Nanobody mutations against a DUF4258 domain-containing protein

The target is a DUF4258 domain-containing protein, and the binder is a nanobody.

Target sequence: MDRGFRKVRRDLINALQDGNYLHAARGSIEVKNLLATGEVSAGHLIEVIGAYKGQDHSCSAHHSVPGIAVHVLKKAGWYIKFYFIEPDVWFISVHR

Starting nanobody, numbered sequentially along the chain: QVQLVESGGGLVQAGGSLRLSCAASGFTHPIDKMAWYRQAPGKEREWVAAIIVEIGRTRYADSVKGRFTISRDNAKNTVYLQMNSLKPEDTAVYYCNVFQVLSADYIPAYWGQGTQVTVSA

Every structure and every binding effect described here is a computed estimate, and only experiments could confirm it.

Q: The starting design is the first current lead. What happens when Arg57, in the nanobody's CDR2, becomes lysine (Arg57Lys)?

A: The predicted effect is negative, and the starting design remains the current lead. Arg57 forms a salt bridge with the target's Asp88. In the mutant, the model no longer places the complex with confidence, so the new contacts cannot be read. Lysine keeps the positive charge, so charge alone is probably not enough here; arginine's larger, flatter charged group may suit the site better.

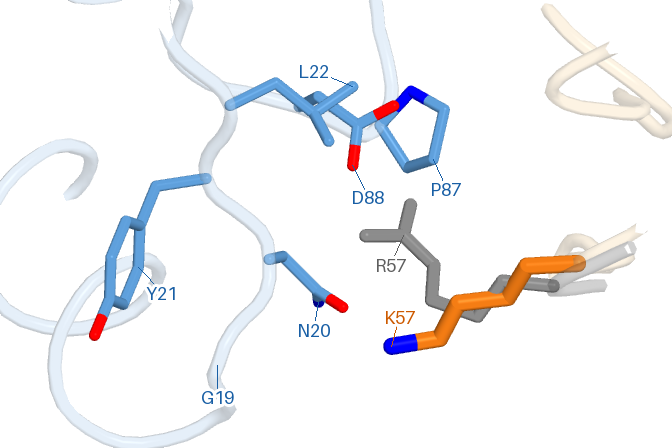
Arg57Lys with the target's Asp88, Pro87 and Asn20 nearby; the old side chain is gray, the new one orange and the target's residues blue. Each close-up shows one of several predicted models, with close polar atoms joined by dashes; the text follows the consensus of the predictions, so the two can differ.

Q: What does Tyr106Asn, in CDR3, do to the current lead?

A: The predicted effect is neutral, so the lead does not change. Tyr106 rests against the target's Ser64. Asn106 makes only slight contact with Ser64 and His62. The mutation trades a large aromatic ring for a small polar side chain at little predicted cost, which suggests that the ring contributes little at this polar spot.

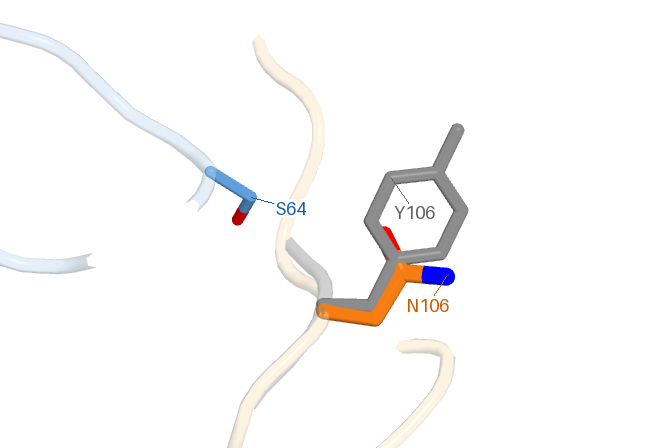
Tyr106Asn beside the target's Ser64.

Q: Lys33 lies in CDR1. How does the Lys33Ser mutant compare with the current lead?

A: It is expected to be a much weaker binder, and the lead stays as it was. The side chain of Lys33 hydrogen-bonds to the backbone of the target's Ile85 and Glu86, and also lies against Ile85. With serine, the modelled complex has no reliable placement. Serine is short and uncharged, so it probably cannot replace either the reach or the charge of lysine.

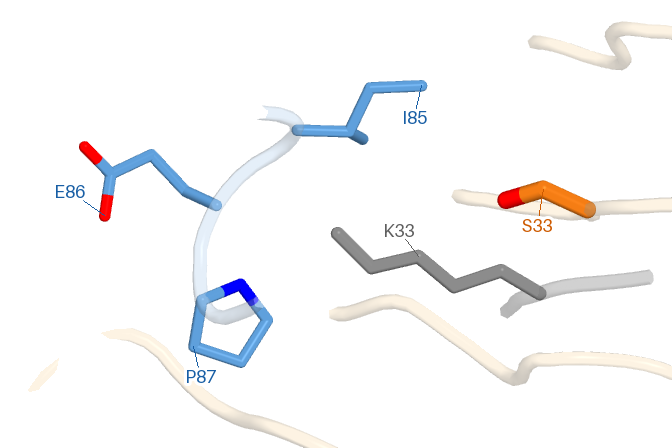
Lys33Ser near the target's Ile85, Glu86 and Pro87.

Q: Does Phe99Val, a CDR3 mutation, help or hurt?

A: The modelled interface deteriorates, and the starting design is still the current lead. Phe99 packs against two hydrophobic target residues, Ile68 and Ile85. The mutant's pose is too uncertain to show what valine touches. Valine is also hydrophobic but much smaller, so the likely problem is lost bulk and contact area.

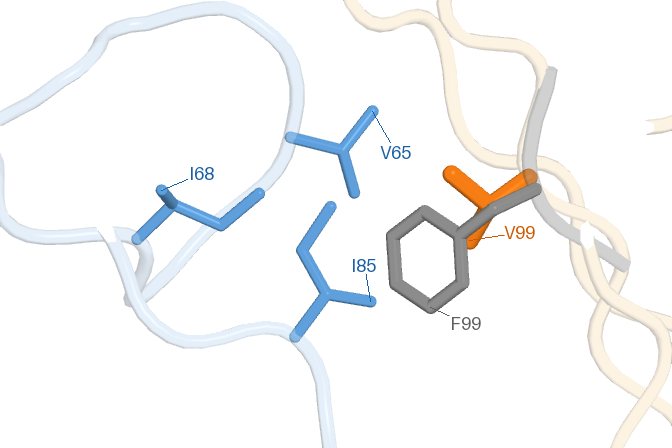
Phe99Val near the target's Ile68, Ile85 and Val65.

Q: What follows from Pro108Asp, near the end of CDR3?

A: The mutation is predicted to boost binding, and the mutant becomes the current lead, carrying Pro108Asp forward. Pro108 has no steady contact with the target, and Asp108 only grazes the target's Val65. The clearer change is elsewhere: the nanobody's Tyr37 gains a hydrogen bond to the target's Glu86. That bond may account for part of the gain, but the direct contacts of residue 108 do not explain it.

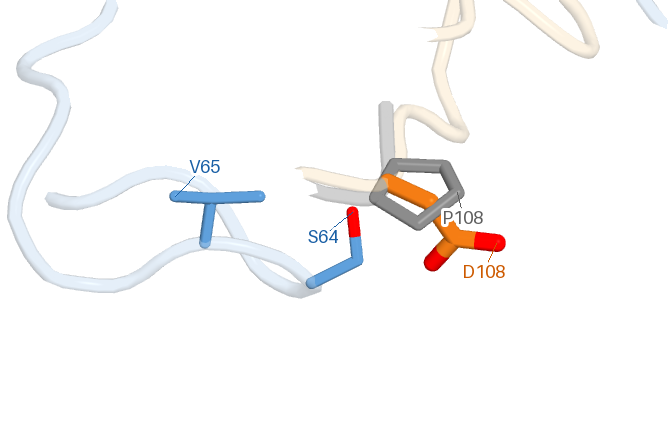
Pro108Asp near the target's Val65 and Ser64.

Q: Two mutations are now made together on the current lead: Ile52Asp in CDR2 and Phe99Tyr in CDR3. How does the double mutant fare?

A: It is expected to be a weaker binder, so neither mutation is kept. Ile52 packs on the target's Leu22, whereas Asp52 scarcely meets it. Tyr99 keeps the packing on the target's Ile85 but loses Ile68. Lys33 gains a salt bridge with Asp88 and contact with Trp90, yet it gives up its packing on Ile85. Tyr37 loses its hydrogen bond to Glu86, and Ile107 loses contact with His62. A charged residue beside hydrophobic Leu22 is a plausible weakness, but the pair does not show which mutation does the harm.

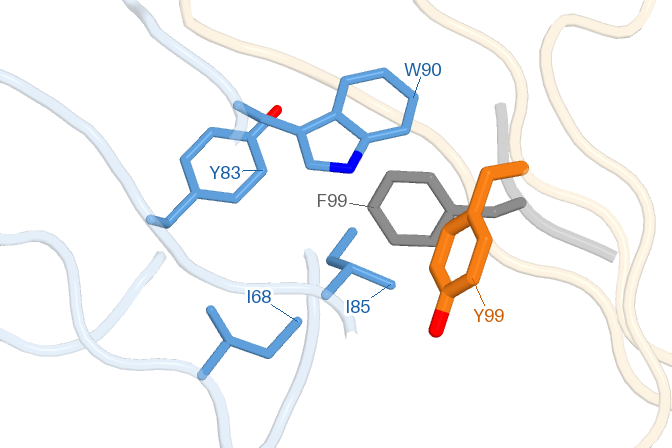
Phe99Tyr among the target's Ile68, Tyr83, Ile85 and Trp90.

Q: What if Arg59, in CDR2, is replaced by phenylalanine (Arg59Phe)?

A: The predicted effect is strongly negative, and the Pro108Asp design remains the current lead. Arg59 hydrogen-bonds to the target's Asn20 and packs on Pro87. No trustworthy pose emerges for the mutant. Phenylalanine can offer a hydrophobic surface, but its side chain cannot form the hydrogen bond to Asn20, which is the likely loss.

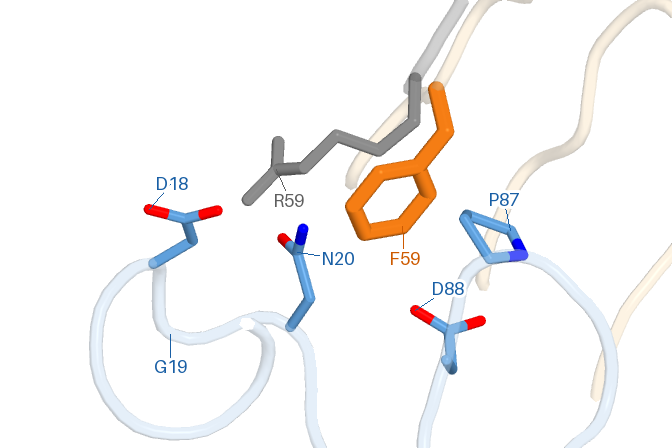
Arg59Phe near the target's Asn20, Pro87 and Asp88.

Q: Gly56Asn, in CDR2, is combined with Tyr106Asn, in CDR3. What does this pair do to the current lead?

A: The modelled interface improves, and the double mutant takes over as the current lead, now carrying Pro108Asp, Gly56Asn and Tyr106Asn. Residue 56 has no steady target contact before or after. At position 106, tyrosine's packing on the target's Ser64 shrinks to a light touch from asparagine. These contacts do not explain the gain. Tyr106Asn alone is neutral on the starting design, but Gly56Asn is not tested alone, so the credit cannot be assigned.

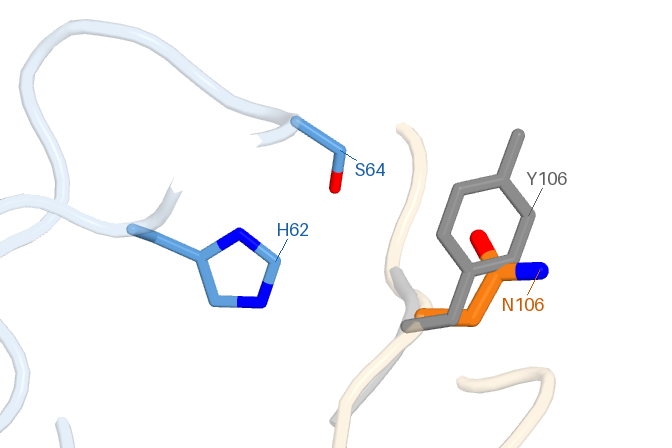
Tyr106Asn near the target's Ser64 and His62.

Q: Phe99 is tested again, this time as Phe99Ser. What is the result?

A: The mutation is predicted to diminish binding greatly, and the lead is unchanged. Phe99 again packs on the target's Ile68 and Ile85, and the serine mutant gives no dependable pose. Serine is both small and polar, so it probably offers this hydrophobic patch even less than valine does.

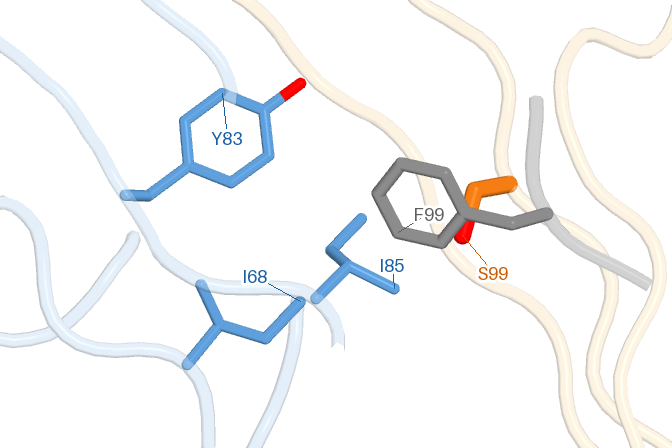
Phe99Ser near the target's Ile68, Tyr83 and Ile85.

Q: Can a larger side chain at CDR2 position 52 do more? The mutation is Ile52Phe.

A: The modelled interface deteriorates sharply, so Ile52 is retained. Phe52 actually touches more of the target: Leu22, as before, plus Pro87, Asp88 and Trp90. Other contacts shift, however. Arg59 gains a salt bridge with Asp88, but Tyr37 loses both its hydrogen bond to Glu86 and its packing there, and Glu54 loses a salt bridge with Arg26. The bulkier ring probably disturbs its surroundings more than its added contacts repay.

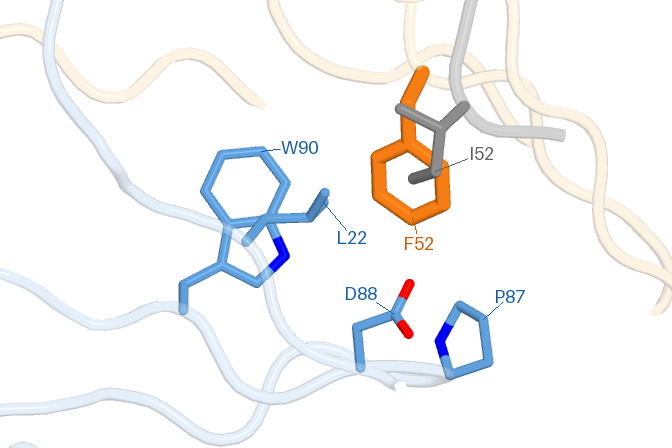
Ile52Phe among the target's Leu22, Pro87, Asp88 and Trp90.

Q: How does the current lead respond to Asp32Tyr in CDR1?

A: The mutant is expected to be a far weaker binder, and the lead stands. Asp32 forms a salt bridge with the target's Arg26. With tyrosine, the model does not settle on a clear pose. The mutation removes a negative charge and adds a bulky ring at the same time, so either change could be responsible.

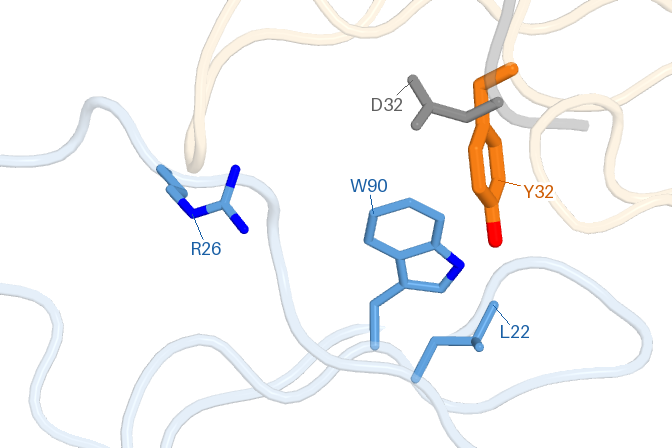
Asp32Tyr near the target's Arg26, Leu22 and Trp90.

Q: What about Asp32Asn, which removes the charge but barely changes the size?

A: The predicted effect is close to zero, and the lead is unchanged. The salt bridge with the target's Arg26 disappears, leaving Asn32 with only slight contact with Trp90. Losing the charge therefore appears tolerable, which makes tyrosine's bulk the likelier cause of the previous mutant's poor result.

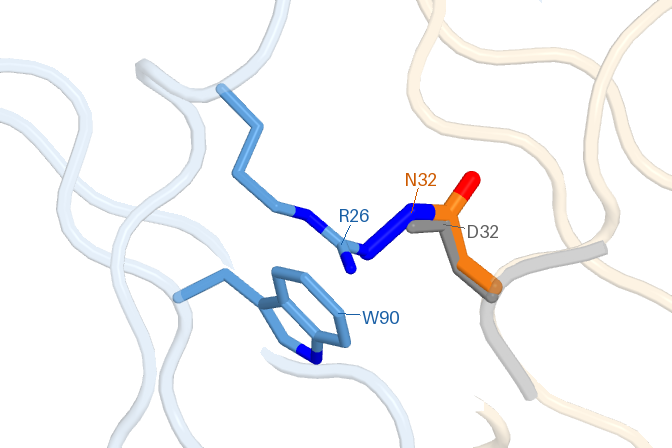
Asp32Asn near the target's Arg26 and Trp90.

Q: Ile52Phe returns, now joined by Asp105Pro in CDR3. What does the pair do?

A: The predicted effect is strongly negative, and neither mutation is carried forward. Before the change, Ile52 packs on the target's Leu22, and the backbone of Asp105 hydrogen-bonds to His63. Afterwards, neither position can be read with confidence. Ile52Phe is already very unfavorable alone on this same lead, so it may explain the whole result; the effect of Asp105Pro remains unknown.

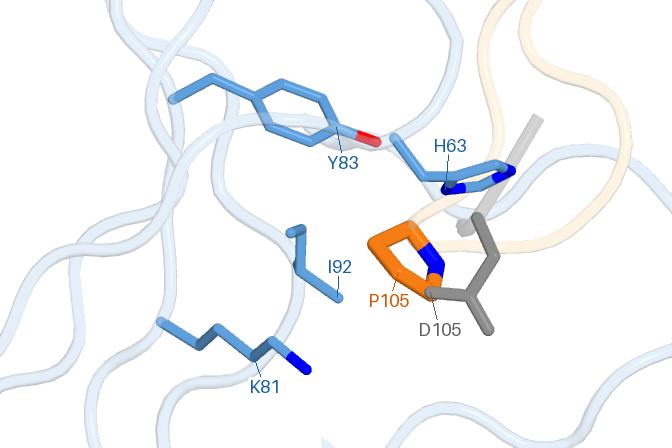
Asp105Pro near the target's His63, Lys81, Tyr83 and Ile92.

Q: Glu54 sits in CDR2. Does shortening it by one carbon, as Glu54Asp, matter?

A: The mutant is predicted to bind about as well as the current lead, which stays in place. Glu54 forms a salt bridge with the target's Arg26, while Asp54 has no steady contact. Aspartate has the same charge but a shorter reach. The neutral result suggests that this salt bridge adds little.

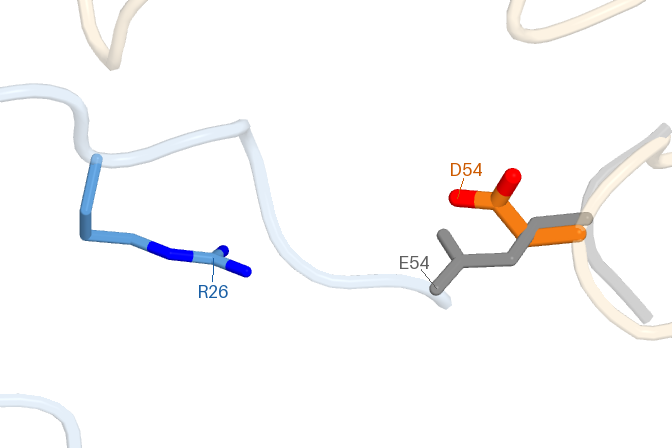
Glu54Asp near the target's Arg26.

Q: What happens when CDR1 residue Lys33 becomes arginine (Lys33Arg)?

A: The mutant is expected to be a stronger binder and becomes the current lead, adding Lys33Arg to Pro108Asp, Gly56Asn and Tyr106Asn. The listed contacts of residue 33 do not change: its side chain still packs on the target's Ile85 and hydrogen-bonds to the backbone of Glu86. Elsewhere, Glu54 loses its salt bridge with Arg26. The contacts therefore do not explain the gain, though arginine's larger charged group may simply fit this place well.

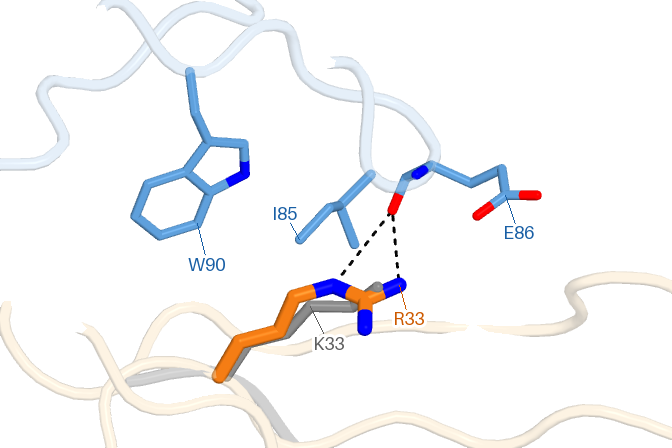
Lys33Arg near the target's Ile85, Glu86 and Trp90.

Q: How does the current lead take Glu54Ser in CDR2 + Ser103Thr in CDR3?

A: The predicted effect is negligible, and the lead is kept without these mutations. Residue 54 has no steady target contact either way. Ser103 lightly touches the target's Ala24 and Arg26, and Thr103 touches only Ala24. Such small changes at the edge of the contact fit a neutral result, although two opposing effects could also cancel.

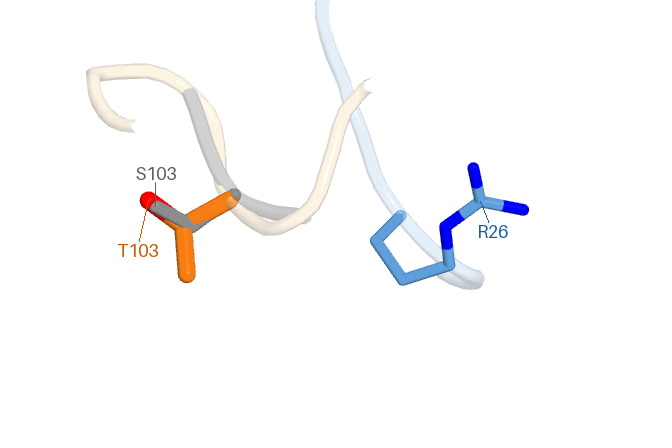
Ser103Thr near the target's Arg26.

Q: Which design is the best overall?

A: It is the Lys33Arg mutant, which differs from the starting design by Lys33Arg + Gly56Asn + Tyr106Asn + Pro108Asp. It is predicted to bind far better than the starting design, and its modelled pose is confident.

Best design: QVQLVESGGGLVQAGGSLRLSCAASGFTHPIDRMAWYRQAPGKEREWVAAIIVEINRTRYADSVKGRFTISRDNAKNTVYLQMNSLKPEDTAVYYCNVFQVLSADNIDAYWGQGTQVTVSA

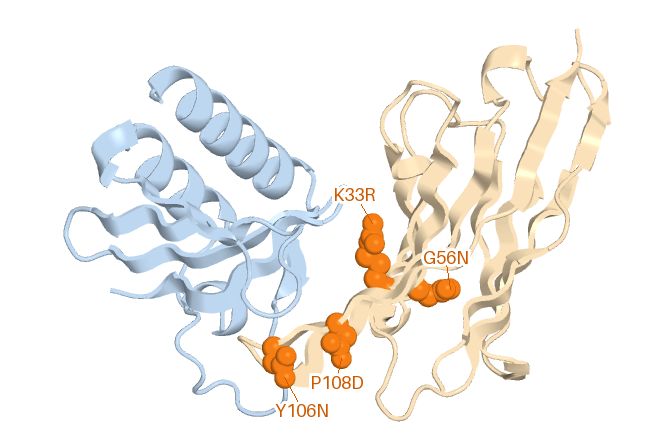
The whole final complex, with the target in pale blue, the nanobody in pale orange and the side chains that differ from the start as orange spheres.

Q: What does this target want from a binder?

A: The predictions favor a long, positively charged side chain at position 33, beside the target's Ile85 and Glu86. Arginine does better than lysine, and serine does much worse. They also favor arginine at position 57, facing Asp88, and at position 59, facing Asn20 and Pro87. Lysine at 57 and phenylalanine at 59 are both unfavorable.

Position 99 calls for a large hydrophobic ring. In the final model, Phe99 packs on the target's Tyr83, Ile85 and Trp90. Valine is worse and serine much worse; tyrosine appears only in an unfavorable pair, so its own effect is uncertain. At position 52, isoleucine suits the space near Leu22 and Trp90. Phenylalanine is too disruptive there despite its extra contacts, and aspartate is doubtful, again from a pair.

Position 32 tolerates the loss of its charge but apparently not a bulky ring. Salt bridges to the target's Arg26, from positions 32 and 54, seem dispensable. Aspartate at 108 is favored, as is asparagine at 56 and 106 together, though the contacts do not clearly say why.

Trp47, Val101 and Ile107 also make hydrophobic contacts in the final model. They are never mutated here, so keeping them is a sensible precaution rather than a tested lesson.